Scientist: The residue that catches the eye here is a loop tyrosine, offering an aromatic ring and a hydroxyl among charged neighbours. The target is a PadR N-terminal domain-containing transcription regulator from Enterococcaceae, and the binder is a nanobody.

Target sequence: MKSNQLPLTETVFYLLIAFSEPIYGYLAIKKIEELSQREVRIAAGTMYGAIENFLKLDMLQQLSSNNERRKIYQTTKYGKQILEAEVLRMQHCINIFDSNNRGEKNEETI
Starting nanobody: EVQLVESGGGVVQPGGSLRLSCVASRILNDETQMAWYRQTPGNQRDWLATITEGDKTYYADSVKGRFTVSRDNAKNTVYLQMNSLRPEDTALYYCRDSGSPYWGQGTLVTVSS

The predicted pose of the binder on its target:
Amino acid sequence: MKSNQLPLTETVFYLLIAFSEPIYGYLAIKKIEELSQREVRIAAGTMYGAIENFLKLDMLQQLSSNNERRKIYQTTKYGKQILEAEVLRMQHCINIFDSNNRGEKNEETI
Amino acid sequence: EVQLVESGGGVVQPGGSLRLSCVASRILNDETQMAWYRQTPGNQRDWLATITEGDKTYYADSVKGRFTVSRDNAKNTVYLQMNSLRPEDTALYYCRDSGSPYWGQGTLVTVSS
Repeated sequence: MKSNQLPLTETVFYLLIAFSEPIYGYLAIKKIEELSQREVRIAAGTMYGAIENFLKLDMLQQLSSNNERRKIYQTTKYGKQILEAEVLRMQHCINIFDSNNRGEKNEETI
Repeated sequence: EVQLVESGGGVVQPGGSLRLSCVASRILNDETQMAWYRQTPGNQRDWLATITEGDKTYYADSVKGRFTVSRDNAKNTVYLQMNSLRPEDTALYYCRDSGSPYWGQGTLVTVSS
């Protein structure tokens, strides 16, 4: 697992989740808006720039032919591994926060 | 927002066939992308099959050649035809509108002697 890919930006994180299934780019944007309760709205240009980078890094694969007007993409095994590593990184951050608050909570108990 | 109801699960012998149905609460059309997943206890949902614009289909390697996704937009229904079933196909099966984060309750498929 290459550590220089982490941490993921919010945009990269949601895009890799959205492409966990084969999906058109415009549907991925809609899926992310729904998953994030409209907190994350990705412009089409930003998404297609990220897709180009994902393809270069072997984090995403194109399933449709180049002749098709609408392209369909899916997160690769490597891209899924990166996503899972980010989830583990975030869980560690949560655990650290909980440990710090638990210590403060114990000090309040007399 | 799409509500989805899966049905057609049951118990079948190895080598058998089942057809699952997924009825959608909204009108489906040729632009709708629908997918099937399955889940075993303690595991994440695995993508199986997708039907896209113009009825183009994609399959996971584990089911390619055995499973066929199709749809009938007049009935707002997506189907998964499962042939040559194996014990490892035992799972809870879900359909999904790929533009939506929502999951239905699923339909249980058990492949056993």

What holds them together?

Colleague: That tyrosine is the target's Y24. In the starting model, the side chain of the nanobody's Q33 (CDR1) hydrogen-bonds to the backbone of P22 and Y24, and T52 packs against Y24's side. In CDR2, E53 pairs with R70, K56 with E68, and Y58 covers L63 and I72. In CDR3, P101 rests on E34 and L35. Every structure and every verdict on binding here is computed; nothing has been measured.

Scientist: First round: E31D, in CDR1. The glutamate only grazes the target's Y26. Would the shorter acid be predicted to help or hurt?

Colleague: Help; the model ranks it better, so D31 joins the working design. Its backbone now hydrogen-bonds to Y26, and its side chain forms a salt bridge with R70. Gaining an opposite-charge partner is the likely reason.

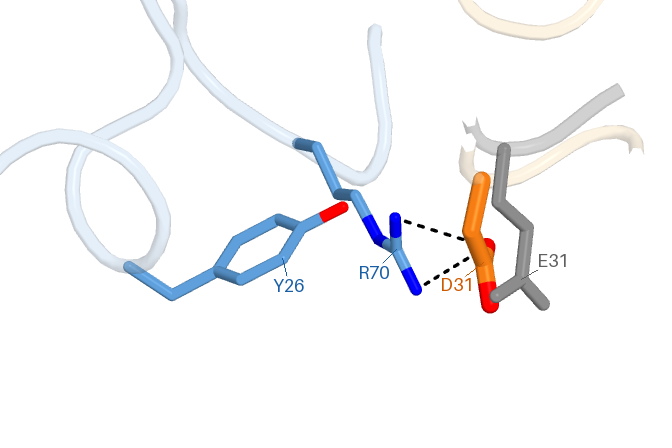
Close-up of E31D with the target's Y26 and R70; the old side chain is gray, the new one orange and the target's residues blue. Only one of the repeated predictions is pictured each time, with dashes for its possible hydrogen bonds; a bond that most other predictions lack is treated as absent in the text.

Scientist: Now T50F/P101K. T50, in CDR2, brushes P22, while P101 packs on E34. Can the pair be regarded as beneficial for predicted engagement?

Colleague: No, it is detrimental, and by a large margin in the predictions. The working design stays put. The model finds no trustworthy placement for either new side chain. Phenylalanine's bulk may be a poor fit where threonine merely brushed the target, but the two substitutions aren't separated.

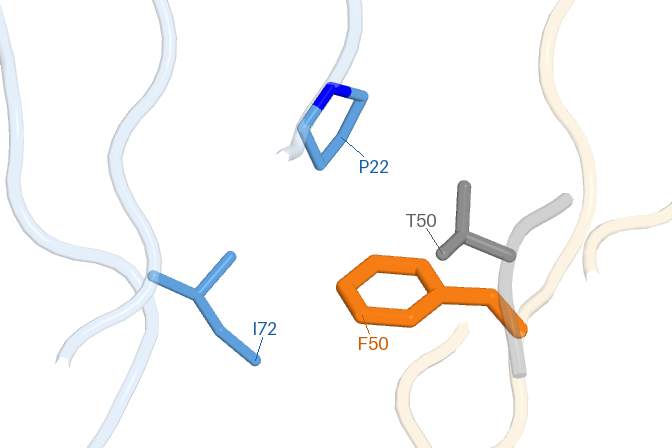
Close-up of T50F, with the target's P22 and I72.

Scientist: What does Q33I/Y58L do to predicted binding? Q33 bonds to the backbone of P22 and Y24 and packs on I23 and L27; Y58 packs on L63 and I72.

Colleague: It weakens it severely, by prediction, and is dropped. Neither residue gets a reliable position. Isoleucine's side chain cannot hydrogen-bond as glutamine's does, which probably contributes, though leucine at 58 shares the suspicion.

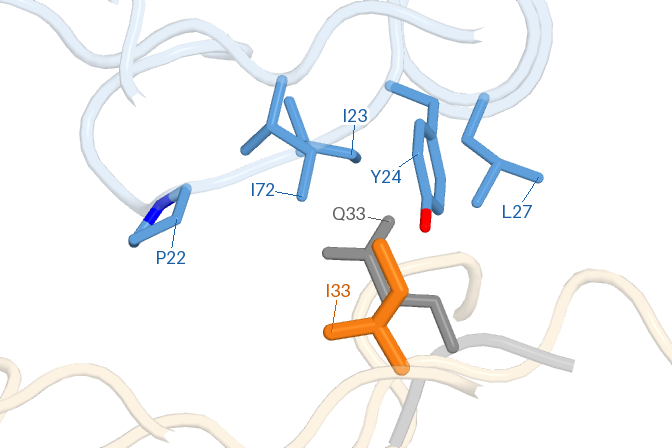
Close-up of Q33I, with the target's P22, I23, Y24, L27 and I72.

Scientist: Three together: D30K/E53D/G99P. D30 has no lasting contact. E53 hydrogen-bonds to Y24 through its backbone and pairs with R69 and R70. G99, in CDR3, lightly meets K30, K31 and E34. Help or hurt, as predicted?

Colleague: Help; the predicted ranking improves, and all three carry forward. K30 still touches nothing steadily. D53 bonds to Y24 and keeps R70 but not R69. P99 packs on the target's K30 and K31, and S98 gains a hydrogen bond to E21. Proline offers more surface than glycine, a plausible gain, but the credit can't be divided.

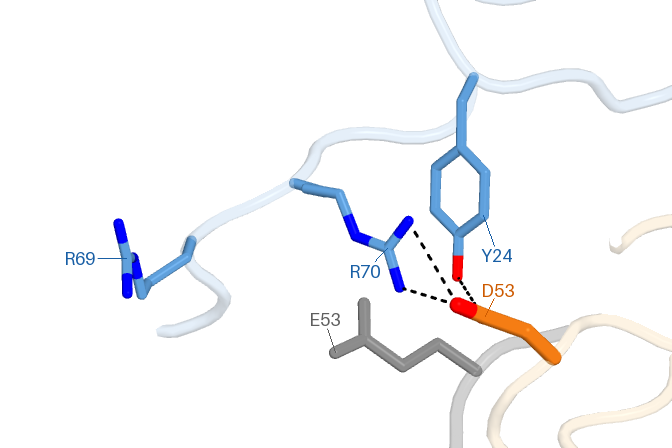
Close-up of E53D, with the target's Y24, R69 and R70.

Scientist: K30R, then, on the binder's own K30, which has no steady partner. Can it be regarded as beneficial?

Colleague: No, it is inconsequential: predicted binding is about the same, and the working design keeps lysine. Arginine finds no steady contact either. One positive charge replaces another away from the target, which fits the flat result.

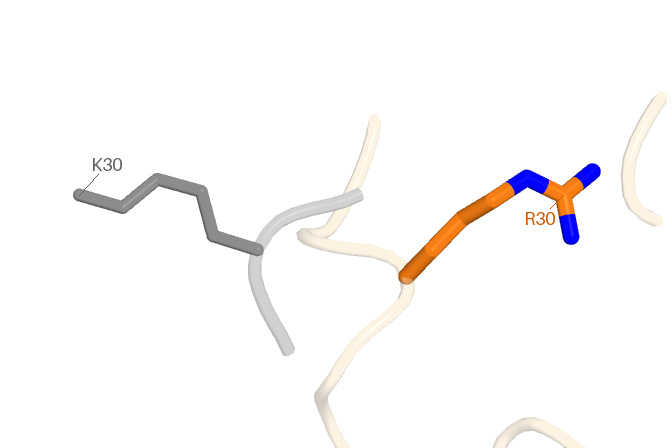
Close-up of K30R, the old binder laid onto the new pose, with no target residue near enough to draw.

Scientist: What does T52L/S98Y do to binding in the model? T52 packs on Y24, and S98 hydrogen-bonds to E21.

Colleague: It weakens it, by prediction, so both revert. Yet L52 packs on Y24 and I72, and Y98 keeps the E21 bond while adding packing on E21, I23 and L27. The binder's R96 even pairs with E34 and is no longer crowded by K31. The contacts look richer, so they don't explain the drop.

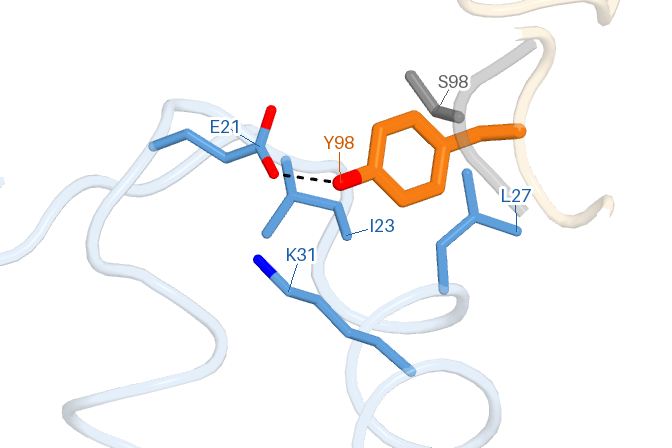
Close-up of S98Y, the old binder laid onto the new pose, with the target's E21, I23, L27 and K31.

Scientist: Consider Y58S/S98R. Y58 now packs on P22, L63 and I72; S98 still bonds to E21. Would this be expected to help or hurt?

Colleague: Hurt, and heavily, in the predictions; neither is kept. The model can't place the new residues with confidence. Serine is probably too small to replace the tyrosine ring's packing, though arginine's part remains unknown.

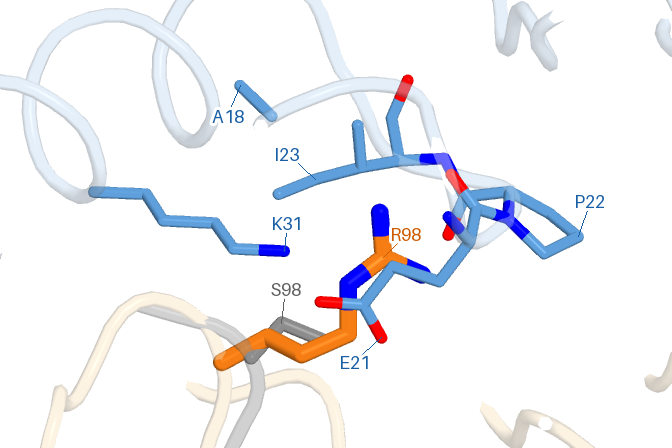
Close-up of S98R, the variant laid onto the earlier design's pose, with the target's A18, E21, P22, I23 and K31.

Scientist: D31M/T50R/K56T. In the current model D31 no longer holds a steady contact, T50 skims E21 and P22, and K56 packs on E68 and forms a salt bridge with it. Is this beneficial by prediction?

Colleague: No, it is strongly detrimental, and the working design is unchanged. All three new side chains lack a dependable pose. Uncharged threonine cannot form the salt bridge to E68, a likely cost, but the round doesn't isolate it.

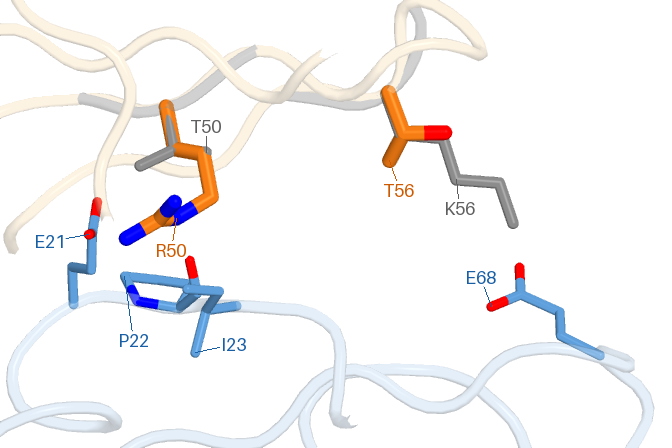
Close-up of T50R and K56T, the variant laid onto the earlier design's pose, with the target's E21, P22, I23 and E68.

Scientist: What does D53E/Y58W do to predicted binding? D53 bonds to Y24 and pairs with R70; Y58 packs on P22, L63 and I72.

Colleague: It weakens it, according to the model, so D53 and Y58 return. E53 keeps the R70 salt bridge but trades the Y24 hydrogen bond for packing. W58 covers the same three residues. Such small differences don't settle the cause.

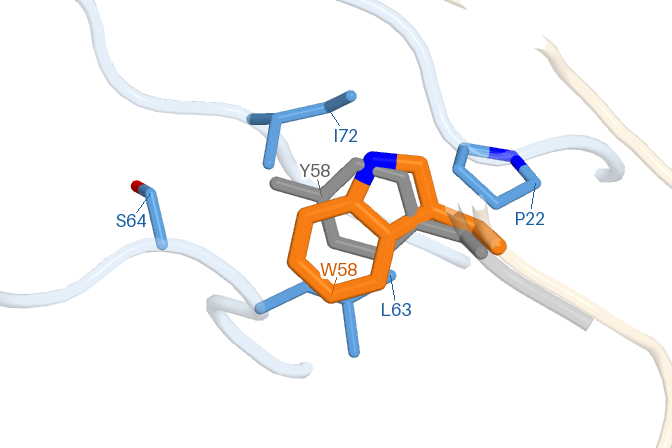
Close-up of Y58W, with the target's P22, L63, S64 and I72.

Scientist: D31N/T50R/Y58D: an acid without steady contact, a threonine skimming E21 and P22, and the tyrosine on P22, L63 and I72. Predicted to help or hurt?

Colleague: Hurt, by a wide predicted margin; nothing is carried over. No new side chain is placed reliably. Aspartate at 58 would set a charge against greasy L63 and I72, a probable penalty, though the other two substitutions could matter too.

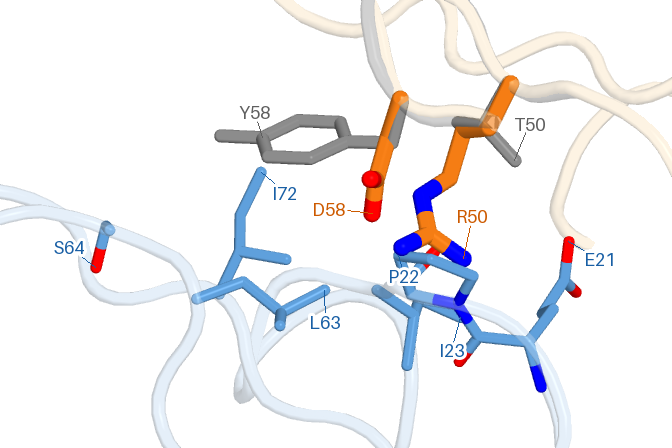
Close-up of Y58D and T50R, the variant laid onto the earlier design's pose, with the target's E21, P22, I23, L63, S64 and I72.

Scientist: Can D53Y/Y58H/S98V be regarded as beneficial? D53 serves Y24 and R70, Y58 packs on P22, L63 and I72, and S98 bonds to E21.

Colleague: No, it is predicted to be highly detrimental, so all three revert. Y53 packs on Y24 and bonds to it through its backbone, but loses R70. H58 loses P22, and V98 packs on E21 and I23 without the hydrogen bond. Histidine's smaller ring and valine's nonpolar side chain are both plausible contributors.

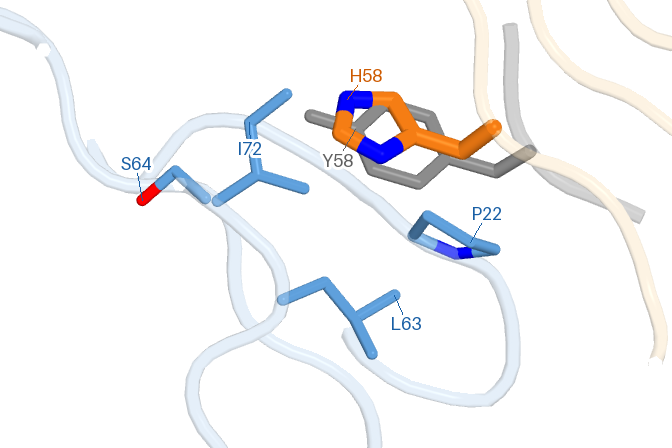
Close-up of Y58H, with the target's P22, L63, S64 and I72.

Scientist: D53Y again, now with Y58F, starting from the same contacts at both positions. What happens to predicted binding?

Colleague: It weakens, so the working design stands. Y53 packs on Y24 and hydrogen-bonds to R70 in place of the salt bridge, while F58 retains all of tyrosine's packing. Phenylalanine lacks the hydroxyl, but the contacts don't show that this matters.

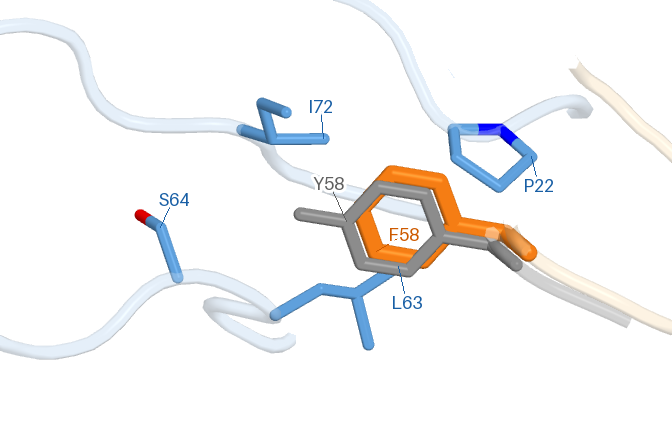
Close-up of Y58F, with the target's P22, L63, S64 and I72.

Scientist: A single substitution, P99R, where proline packs on the target's K30 and K31. Would the model have it help or hurt?

Colleague: Hurt; predicted binding is worse, and proline stays. R99 packs on K30 alone. Elsewhere, Q33 loses its bond to Y24's backbone and its packing there, and D53 loses its Y24 bond. Positive arginine beside two lysines probably meets repulsion.

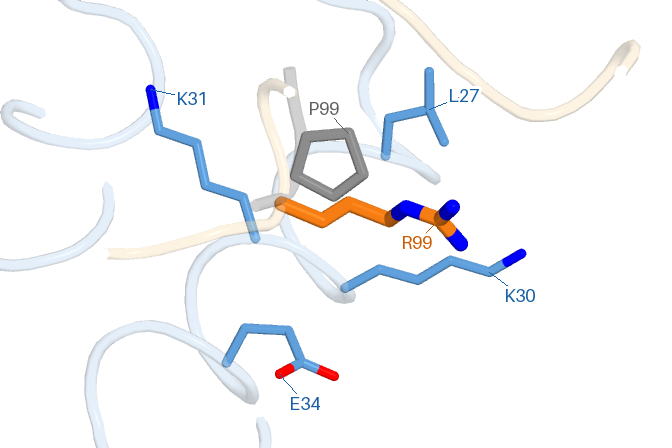
Close-up of P99R, with the target's L27, K30, K31 and E34.

Scientist: D53W alone takes away the Y24 bond and the R70 salt bridge. Is it beneficial, as predicted?

Colleague: No, it is inconsequential: the ranking is about the same, and aspartate is retained. W53 has no steady contact, and Q33 stops packing on Y24. Those losses would suggest a decline, so the contacts leave the result unexplained. The salt bridge, at least, seems dispensable in the model.

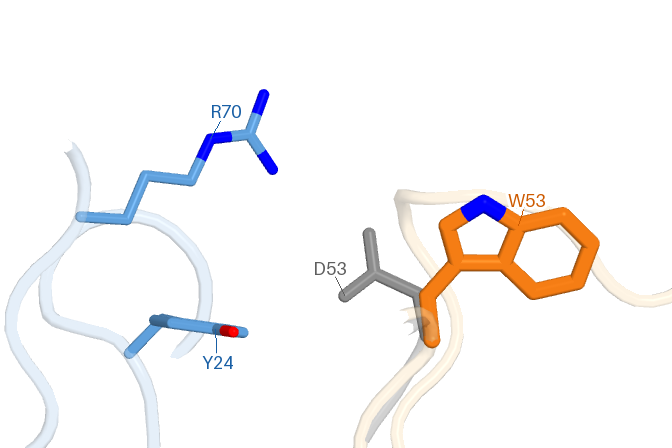
Close-up of D53W, with the target's Y24 and R70.

Scientist: What of T50K/D53L, with T50 skimming E21 and P22 and D53 as before?

Colleague: It is predicted to weaken binding greatly, and it is rejected. Neither new residue has a believable pose. Lysine's greater length may not suit position 50, but leucine came along with it.

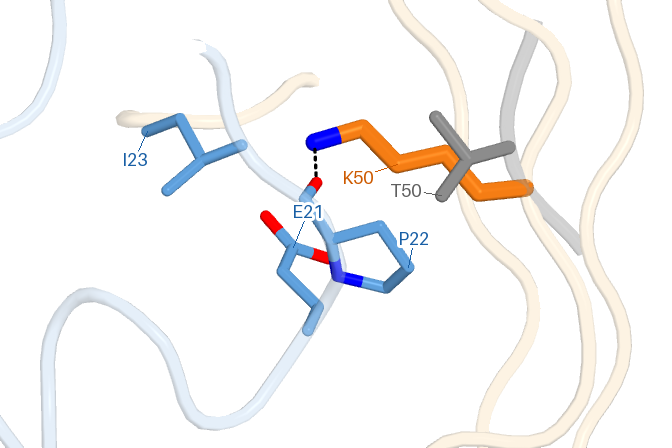
Close-up of T50K, with the target's E21, P22 and I23.

Scientist: G54N/P101V: G54, in CDR2, has no steady contact, while P101 packs on E34 and L35. Expected to help or hurt?

Colleague: Help; the predictions rank it better, and both enter the working design. N54 just reaches Y24 and R70, and V101 still packs on E34 and L35. Valine preserves a nonpolar surface there, but contacts this similar don't explain the gain or say which substitution brings it.

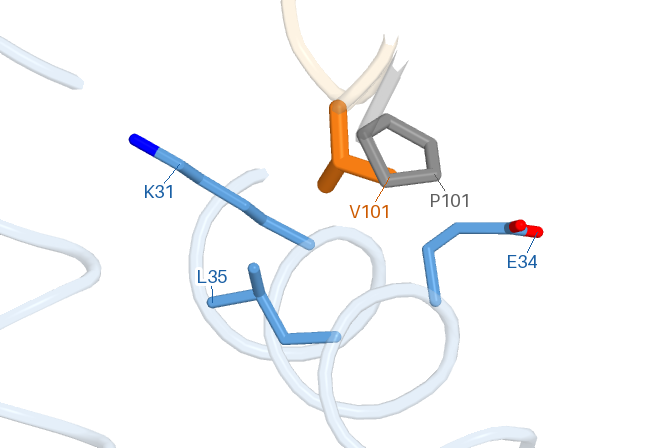
Close-up of P101V, with the target's K31, E34 and L35.

Scientist: Can T50V/P99R/V101D be regarded as beneficial? T50 skims E21 and P22, P99 packs on L27, K30 and K31, and V101 on E34 and L35.

Colleague: No, it is far worse by prediction, and all three are discarded. V50 packs on P22, but R99 loses K31, D101 sits near like-charged E34, and both Q33 and D53 lose their bonds to Y24. Repulsion at E34 is a likely factor, among three changes.

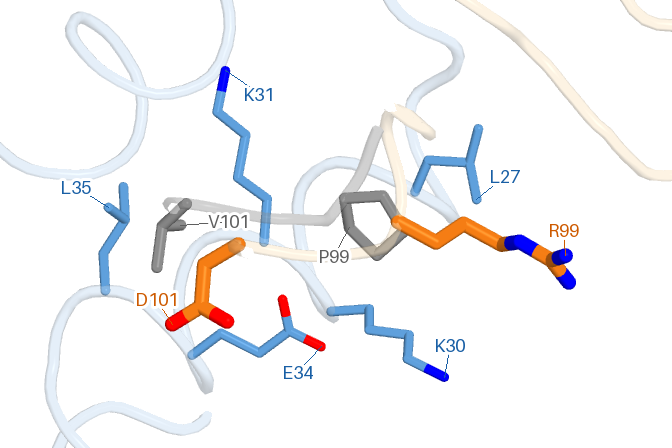
Close-up of P99R and V101D, with the target's L27, K30, K31, E34 and L35.

Scientist: And D53P alone, replacing the residue that bonds to Y24 and pairs with R70?

Colleague: It weakens predicted binding, so D53 stays. P53 scarcely meets Y24, Q33 no longer packs on I23, and T52 lets go of Y24. Since tryptophan also lost D53's contacts without harm, proline's rigidity may be the problem.

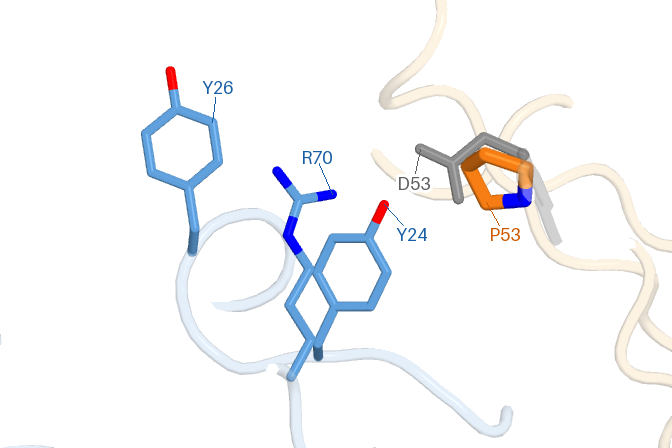
Close-up of D53P, with the target's Y24, Y26 and R70.

Scientist: So which design leads?

Colleague: The one from the G54N/P101V round, predicted to be far better than the start, with a moderately confident interface.

Final nanobody: EVQLVESGGGVVQPGGSLRLSCVASRILNKDTQMAWYRQTPGNQRDWLATITDNDKTYYADSVKGRFTVSRDNAKNTVYLQMNSLRPEDTALYYCRDSPSVYWGQGTLVTVSS

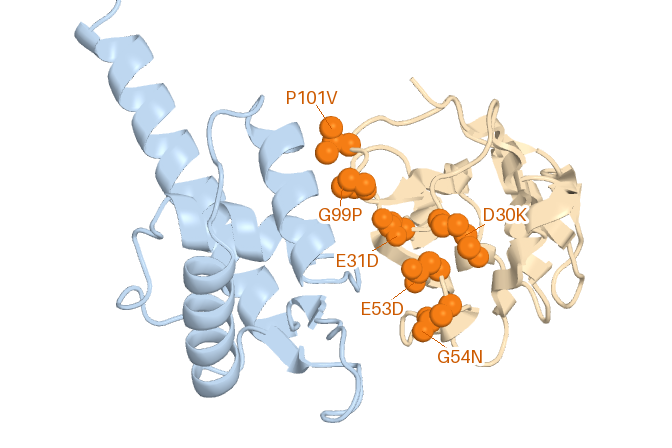
The whole final complex, with the target pale blue, the binder pale orange and the side chains that differ from the start as orange spheres.

Scientist: What does this target want from a binder?

Colleague: The predictions favor a polar side chain at 33 that can bond to the backbone of P22 and Y24, and a broad aromatic at 58 over P22, L63 and I72. Tyrosine is the safest choice there, as every replacement sat in a losing round, always with company. Keep lysine at 56 for E68 and small threonine at 50, with the same caveat about combined changes. At 98, serine's bond to E21 suits the site, and larger or nonpolar replacements appeared only in losing combinations. At 53, aspartate serves Y24 and R70; tryptophan is tolerated, but proline is best avoided. Near the target's K30 and K31, position 99 favors proline over arginine, the clearest charge lesson here. At 101, a compact nonpolar residue suits E34 and L35, while lysine and aspartate both featured in poor rounds. Position 30 touches nothing steadily, so lysine or arginine will do.